# A Nanobody on a DUF2922 Domain: Side Chains at the Interface

The target is a DUF2922 domain-containing protein from Bhargavaea ginsengi; the sequence shown may be one domain of it.

Target sequence: MNQTLELVFKTAGGKRMTLTVDKPREGLTEAEVRQAMDEVIASGVFGTDGHPAESAEAARIVSRGVTDIITA

Starting nanobody, numbered, like the target, sequentially along the chain shown: QVQLQESGGGLEQPGGSLRLSCATSGVIDDILSIGWYRQAPGKQRELVATFLGGDMRVYADFVEGRFTISRDNAKNTVYLQMNGLRPEDTAVYYCHALVRDEYTGEHEHYWGQGTQVTVSS

Co-folded model of the target and the binder:
Amino acid sequence: MNQTLELVFKTAGGKRMTLTVDKPREGLTEAEVRQAMDEVIASGVFGTDGHPAESAEAARIVSRGVTDIITA
Amino acid sequence: QVQLQESGGGLEQPGGSLRLSCATSGVIDDILSIGWYRQAPGKQRELVATFLGGDMRVYADFVEGRFTISRDNAKNTVYLQMNGLRPEDTAVYYCHALVRDEYTGEHEHYWGQGTQVTVSS
């Protein structure tokens, strides 16, 4: 399964920062994702340009599908 | 308290591979995040890859699928497999753990001493 989970934050500097989770576990719940995002914010170690993540903006699953038209 | 010991750094050619190891010990509280940061000369320390919230594997964009974070819980060791190495990957790589104290709720940050990765032609 070729899925990623994007965790999108706003930083204290007003920019967006995205953390990408590779191959998220099947059955990952909204509560688990929210908790992880809250830990990112509370930790202060995640940020961009010296501005830590301030708030959660979005979390989304991104999937890539491939259908071969020619298989030989 | 948590102790982190990195190993596996070294000198490689572009396109080469290295595997970094981070052994952990002394952990009583739950580890919220454990993974790898790097710092090149004159630059700020930056995230490479980390486990977040137990089993979420997070990668920085510059990794571009070249590195893989993994772990062996029986050995309390976290690994970074680095493939397709480039000269810009030259840096000191640090293991980092984020631990939440069960009683105070405060976040504690632990850093290893670092292991040098050098990629040159």

Everything here is computed, not measured: the structures are modelled, and each outcome rests on a structure prediction model's judgement of the interface, not on an assay.

## CDR2 and CDR3 against helix and strand

Now, when it comes to Gly53→Ser, predicted binding to the target stays where it was, and the parent sequence is kept. Gly53, in the nanobody's CDR2, has no steady contact with the target. Ser53 only brushes the target's Ala36 and Glu39, both on a helix. So small a side chain probably reaches too little of that surface to matter.

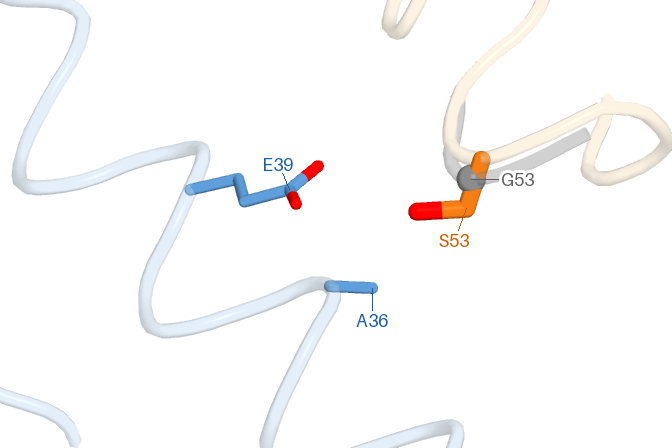
Close-up of Gly53→Ser beside the target's Ala36 and Glu39, with the old side chain in gray, the new one in orange and target residues in blue. Here and below, any dashes link polar atoms that lie close in one sampled model; a bond that most other predictions lack is treated as absent in the text.

The consequence of His107→Val for complex formation with the target is, by prediction, no difference. The parent sequence stands. His107 belongs to CDR3 and rests on the target's Ala42. Val107 is smaller and makes no steady contact with the target. The contact with Ala42 therefore seems to contribute little.

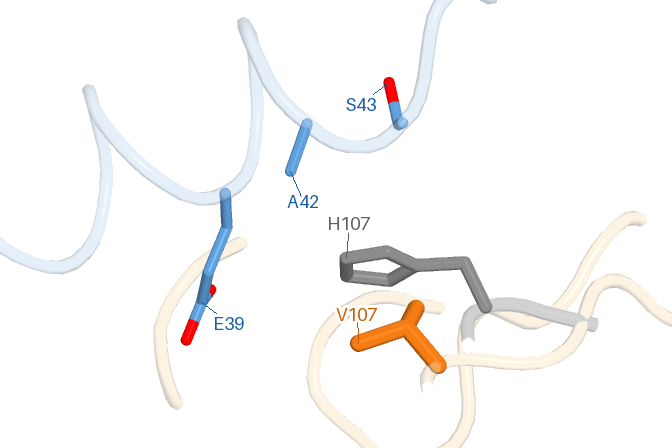
Close-up of His107→Val near the target's Glu39, Ala42 and Ser43.

In silico, Arg57→Gly/Tyr59→Phe/Arg100→Gly should lower affinity for the target, so the parent sequence is retained. In CDR2, Arg57 and Tyr59 form backbone-to-backbone hydrogen bonds with the target's Asp22 and Thr20, and Tyr59 also lies against Asp22. In CDR3, Arg100 forms a salt bridge with the target's Glu39. The model does not place the mutated residues reliably, so their new contacts cannot be read. Gly100 has no charge to offer Glu39, which may contribute, but the three mutations were tested together and their effects cannot be separated.

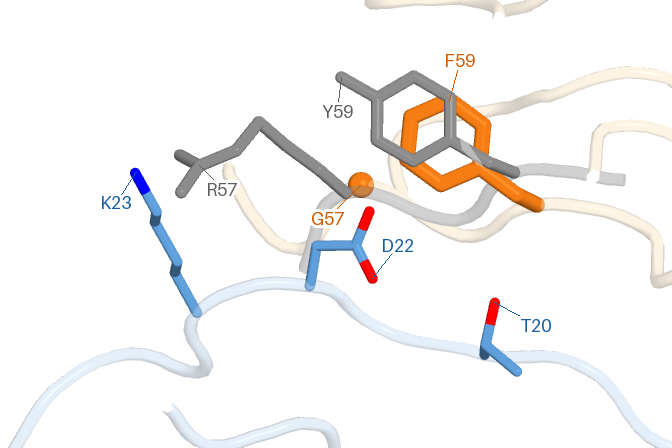
Close-up of Arg57→Gly and Tyr59→Phe with the target's Thr20, Asp22 and Lys23.

Thr50→Ile/Val58→Gln/His109→Arg makes the nanobody bind the target much worse, according to the prediction, and the parent sequence remains in place. Thr50 and Val58, both in CDR2, sit against the target's Phe46 and Leu19 respectively. His109, in CDR3, uses its side chain to hydrogen-bond to the backbone of the target's Ser43, and it also touches Ser43 and Val45. None of the replacements has a dependable modelled position. Putting polar Gln58 where Val58 met greasy Leu19 may be part of the problem, though the trial does not isolate it.

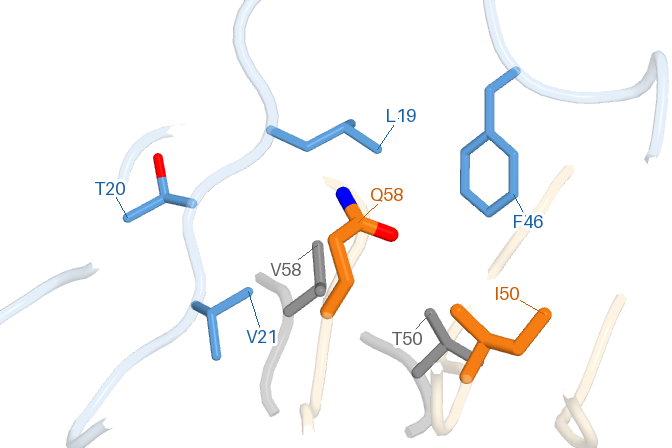
Close-up of Thr50→Ile and Val58→Gln around the target's Leu19, Thr20, Val21 and Phe46.

## CDR2 facing Phe46 and Val40

Thr50→Leu appears inconsequential for predicted binding, and the parent sequence does not change. This is position 50 on its own. Thr50 lies against the target's Phe46, and so does Leu50. Elsewhere, the framework residue Tyr37 loses its packing against the target's Val45. Keeping the Phe46 contact may be why the larger, greasier side chain is tolerated.

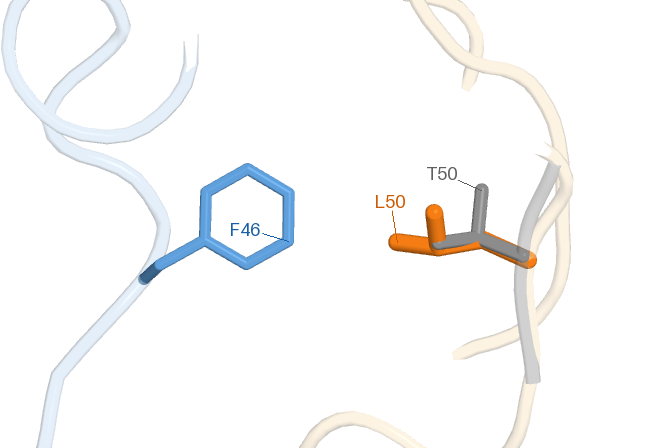
Close-up of Thr50→Leu beside the target's Phe46.

Now, when it comes to Leu52→Ile, predicted binding stays where it was, and the parent sequence is kept. Leu52, in CDR2, contacts the target's helical residues Ala36 and Val40. Ile52 keeps Val40 but gives up Ala36. Both side chains are hydrophobic and similar in size, which plausibly explains the even result.

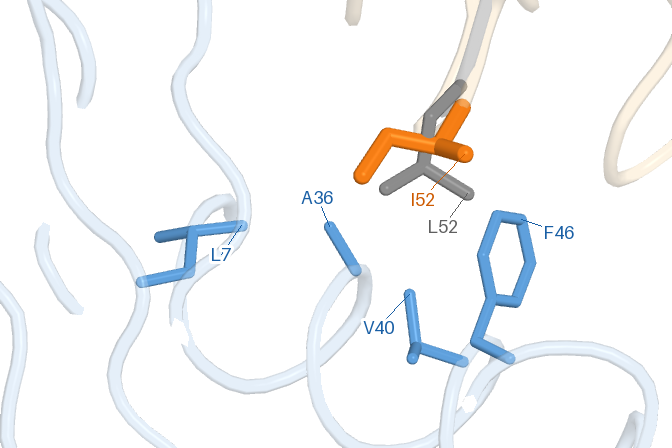
Close-up of Leu52→Ile among the target's Leu7, Ala36, Val40 and Phe46.

The consequence of Thr50→Val for complex formation is again no predicted difference, so the parent sequence stands. Val50, like Thr50 before it, rests on the target's Phe46. The two side chains are close in size, and exchanging a hydroxyl for a methyl group seems to cost nothing here.

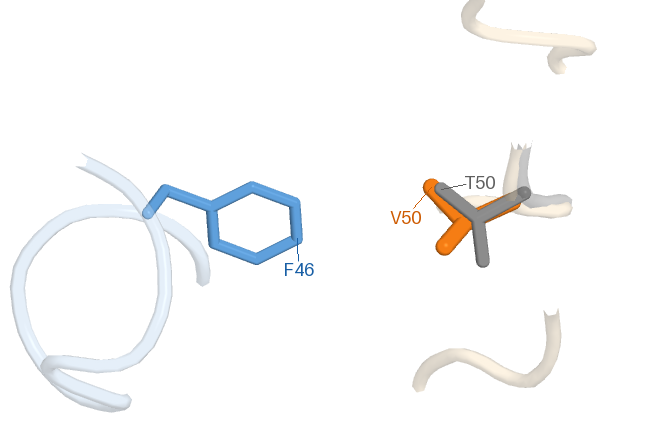
Close-up of Thr50→Val beside the target's Phe46.

## CDR1 at position 33

In silico, Ser33→Ile should raise affinity for the target by a large margin, and the mutation is carried forward into a new parent sequence. Ser33, in CDR1, only grazes the target's Phe46. Ile33 lies firmly against both Phe46 and Glu39. Val58 also gains contact with the target's Val21, while Tyr59 loses its backbone hydrogen bond with Thr20 and His96 loses its packing on Val45. Since this is a single mutation, the predicted gain belongs to it; the likely reason is the larger hydrophobic surface offered to Phe46.

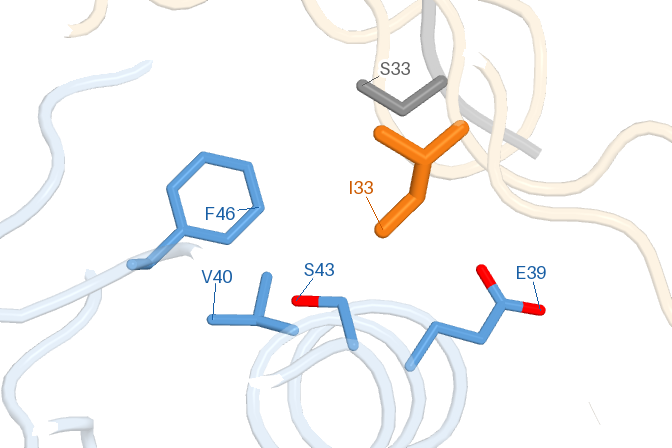
Close-up of Ser33→Ile with the target's Glu39, Val40, Ser43 and Phe46.

## CDR2 and CDR3 along the strand and Ser43

His107→Val, now tried with Ile33 present, makes the nanobody bind the target no differently, by prediction. The parent sequence, with Ile33, is unchanged. As before, His107 touches the target's Ala42 and Val107 has no steady contact. The repeat suggests that this small contact is dispensable in either background.

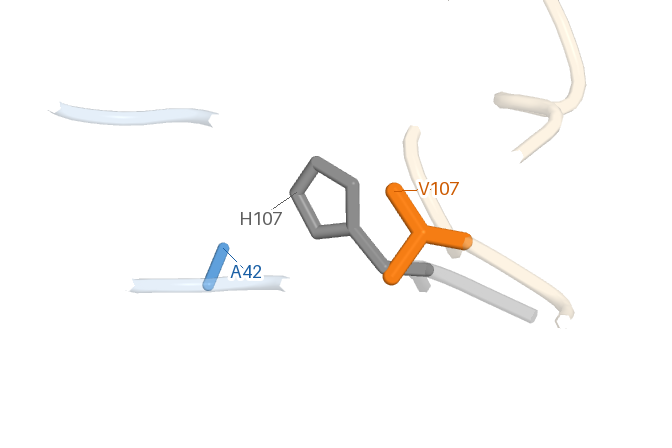
Close-up of His107→Val near the target's Ala42.

Val58→Ala/Val99→Ile/His109→Asn appears beneficial to predicted binding, a plain improvement, and all three mutations join the parent sequence. Val58 lies against the target's Leu19 and Val21; Ala58 makes only light contact with Thr20 and Val21. Position 99, in CDR3, has no steady target contact before or after. Asn109 keeps the side-chain hydrogen bond to the backbone of Ser43 but not His109's packing on that residue. Around them, Ile33 gains Val40, Tyr59 recovers its backbone hydrogen bond with Thr20, and His96 regains Val45. These recovered contacts may help, but the trial cannot say which mutation deserves credit.

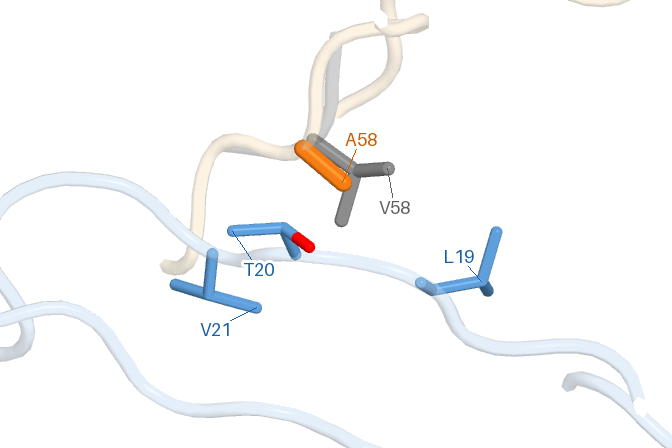
Close-up of Val58→Ala near the target's Leu19, Thr20 and Val21.

Now, when it comes to Arg57→Ile, predicted binding stays where it was, and the parent sequence is kept. Arg57 and Ile57 both make the backbone-to-backbone hydrogen bond with the target's Asp22. Tyr59 loses its equivalent bond with Thr20, apparently without a net cost. Because the contact at position 57 runs through the backbone, the side chain there probably matters less.

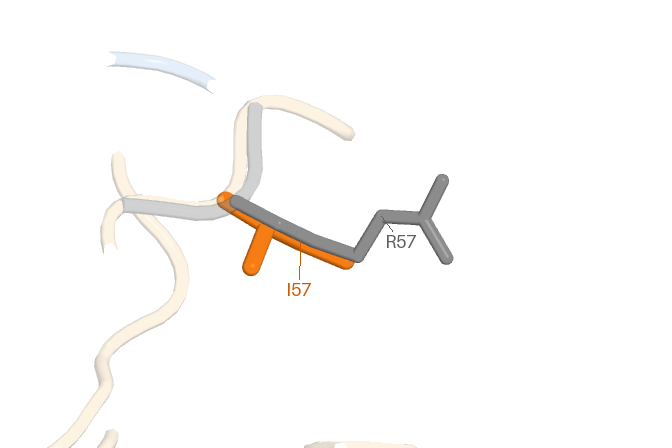
Close-up of Arg57→Ile, with no target residue near enough to be drawn.

## CDR1, CDR2 and CDR3 around the helix

The consequence of Leu32→Ile/Ile33→Arg/Leu52→Phe for complex formation is a large predicted loss, and the parent sequence stays. Ile32 keeps Leu32's contact with the target's Glu39. Arg33 forms a salt bridge with Glu39 and still touches Val40, but loses Phe46. Phe52 reaches well beyond Val40, to Leu7, Val21, Ala36 and Met37. Leu47, Met56 and Ala58 gain contacts too. Against this, Tyr37 loses its side-chain hydrogen bond to the backbone of Val45, Thr50 loses Phe46, and Asp55 loses its salt bridge with Arg25. More contacts do not mean a better prediction here. A charged side chain in place of Ile33 may suit Phe46 poorly, but the mutations are not separated.

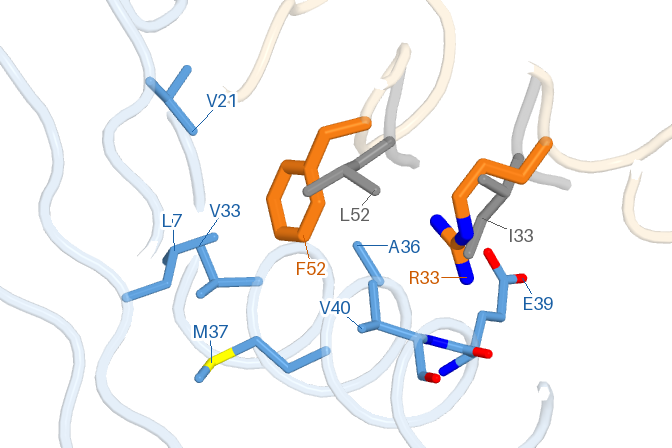
Close-up of Ile33→Arg and Leu52→Phe around the target's Leu7, Val21, Val33, Ala36, Met37, Glu39 and Val40.

In silico, Met56→Trp/His107→Tyr/Asn109→Leu should lower affinity for the target substantially, and the parent sequence is retained. Met56, in CDR2, fits among the target's Val21, Leu28 and Ala36. His107 touches Ala42, and Asn109 hydrogen-bonds to the backbone of Ser43. The new side chains are not placed with confidence. Leu109 cannot make a side-chain hydrogen bond, which is one candidate reason among three simultaneous mutations.

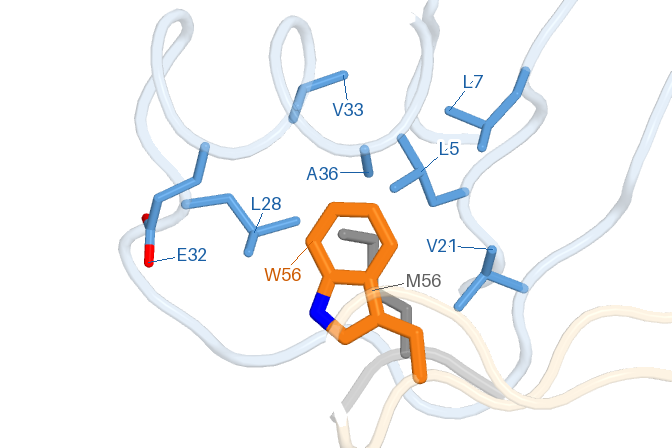
Close-up of Met56→Trp among the target's Leu5, Leu7, Val21, Leu28, Glu32, Val33 and Ala36.

Ile33→Leu/Gly53→Gln/His96→Phe makes the nanobody bind the target worse, by prediction, and the parent sequence does not change. Leu33 keeps Glu39 and Val40 but loses Phe46. Gln53 gains a hydrogen bond from its backbone to Arg25, another with Glu39, and packing on Ala36. Phe96 adds Ser43 to His96's contact with Val45. Gln44, Leu47 and Met56 also pick up contacts, whereas Thr50 loses Phe46, Leu52 loses Val40 and Tyr59 loses its packing on Asp22. The lost hydrophobic contacts may outweigh the new ones; which mutation is responsible remains open.

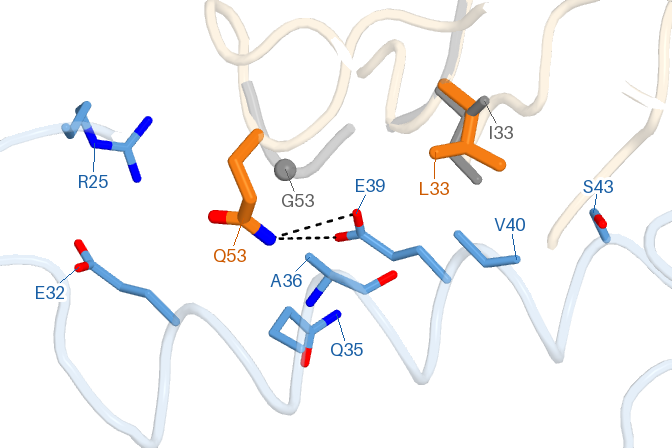
Close-up of Ile33→Leu and Gly53→Gln with the target's Arg25, Glu32, Gln35, Ala36, Glu39, Val40 and Ser43.

Leu98→Phe appears inconsequential for predicted binding, so the parent sequence is kept. Leu98, in CDR3, lies against the target's Glu39 and Ser43. Phe98 holds on to Ser43 and exchanges Glu39 for Ala42. One modest contact replaces another, which may be why the balance holds.

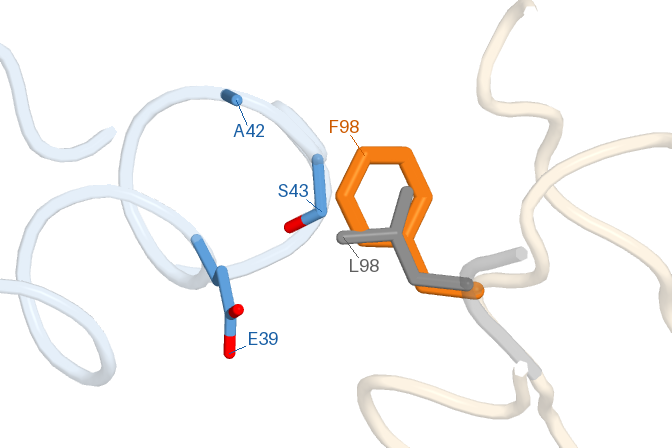
Close-up of Leu98→Phe beside the target's Glu39, Ala42 and Ser43.

Now, when it comes to Ile33→Met/Gly53→Leu/Tyr59→Leu, predicted binding gets worse, and the parent sequence stands. Met33 retains only Val40, losing Glu39 and Phe46. Leu53 settles against Glu32 and Ala36. Leu59 keeps the backbone hydrogen bond with Thr20 but not Tyr59's packing on Asp22. Met56 and Ala58 gain contacts, while Thr50 loses Phe46. Weaker coverage of Phe46 is a plausible factor, not an isolated one.

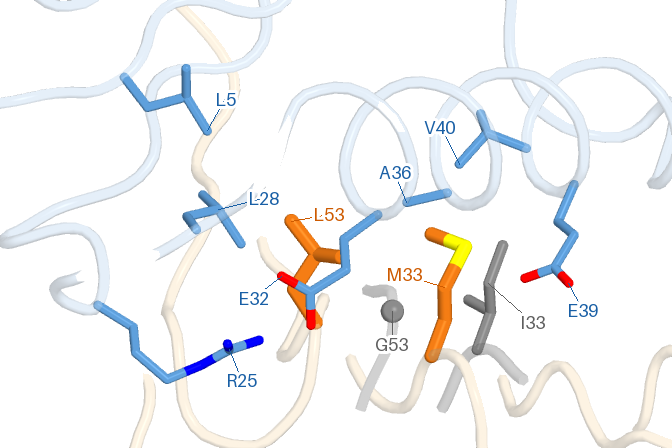
Close-up of Ile33→Met and Gly53→Leu near the target's Leu5, Arg25, Leu28, Glu32, Ala36, Glu39 and Val40.

## CDR3 opposite Ser43

The consequence of Leu98→Asn for complex formation is no predicted difference, and the parent sequence remains. Asn98 stays against the target's Ser43 but leaves Glu39, while Asn109 gains contact with Val45. Position 98 seems to accept a polar side chain as readily as a hydrophobic one, perhaps because its contacts are few.

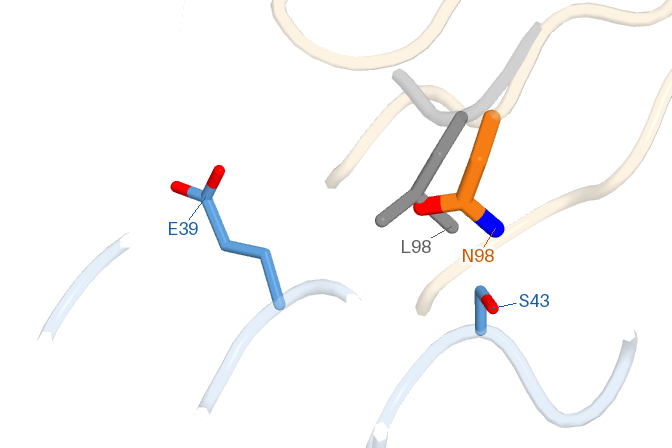
Close-up of Leu98→Asn beside the target's Glu39 and Ser43.

In silico, Asn109→Thr should lower affinity for the target by a large margin, and the parent sequence is kept. Yet Thr109 still makes a side-chain hydrogen bond to the backbone of Ser43, just as Asn109 does. The listed contacts do not explain the loss. As a single mutation, however, it ties the predicted penalty to Thr109.

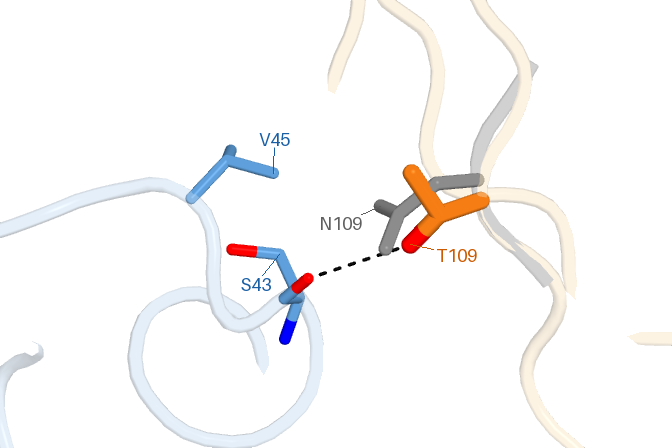
Close-up of Asn109→Thr beside the target's Ser43 and Val45.

Leu52→Tyr/Met56→Tyr/Asn109→Thr makes the nanobody bind the target much worse, by prediction, leaving the parent sequence unchanged. Leu52 rests on Val40, Met56 on Val21, Leu28 and Ala36, and Asn109 bonds to the backbone of Ser43. The replacements have no reliable modelled placement. Thr109 alone already carries a large predicted penalty, so this trial says little about either tyrosine.

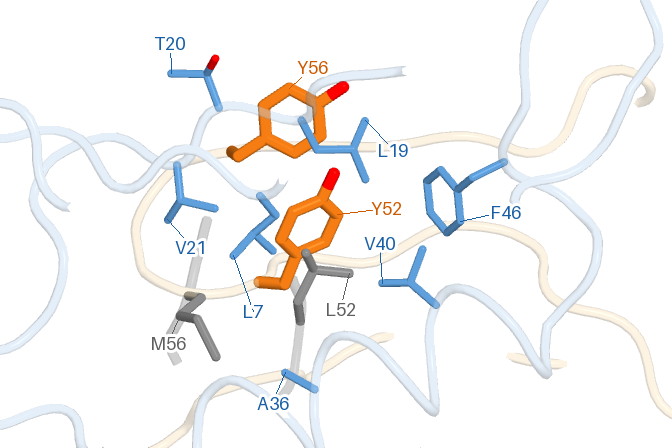
Close-up of Leu52→Tyr and Met56→Tyr around the target's Leu7, Leu19, Thr20, Val21, Ala36, Val40 and Phe46.

## The resulting complex

The best design carries Ser33→Ile, Val58→Ala, Val99→Ile and His109→Asn. It is predicted to bind far better than the starting nanobody, with moderate confidence in its modelled interface.

Final nanobody: QVQLQESGGGLEQPGGSLRLSCATSGVIDDILIIGWYRQAPGKQRELVATFLGGDMRAYADFVEGRFTISRDNAKNTVYLQMNGLRPEDTAVYYCHALIRDEYTGEHENYWGQGTQVTVSS

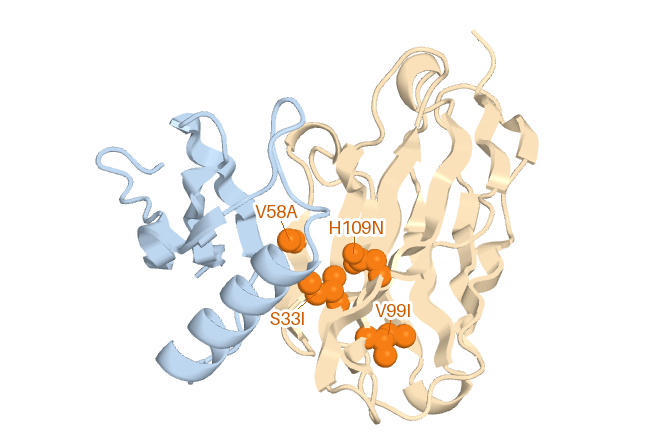
The whole final complex, with the target in pale blue, the nanobody in pale orange and the side chains that differ from the start as orange spheres.

## What this target wants from a binder

The predictions favor a hydrophobic side chain at nanobody position 33, where Ile covers the target's Glu39, Val40 and Phe46. Arg, Leu and Met there all lose Phe46 and all appear in weaker designs, though always alongside other mutations. Position 50 also faces Phe46 and accepts Thr, Val or Leu. Position 52 meets Val40 and accepts Leu or Ile; the aromatic versions occur only in losing combinations.

Along the target's strand, backbone hydrogen bonds from positions 57 and 59 to Asp22 and Thr20 recur, and Ile57 serves as well as Arg57. Met56 fills a hydrophobic spot by Val21, Leu28 and Ala36, and neither bulky aromatic replacement there comes with a gain. Asp55 and Arg100 can pair with Arg25 and Glu39, so keeping their charges is a sensible, if unproven, choice.

At position 109, Asn is the prudent choice: it bonds to the backbone of Ser43, and Thr is clearly disfavored although it keeps that bond. Positions 98 and 107 are forgiving, as is position 53 toward Ser. What to avoid is chasing extra contacts at the expense of those around Phe46.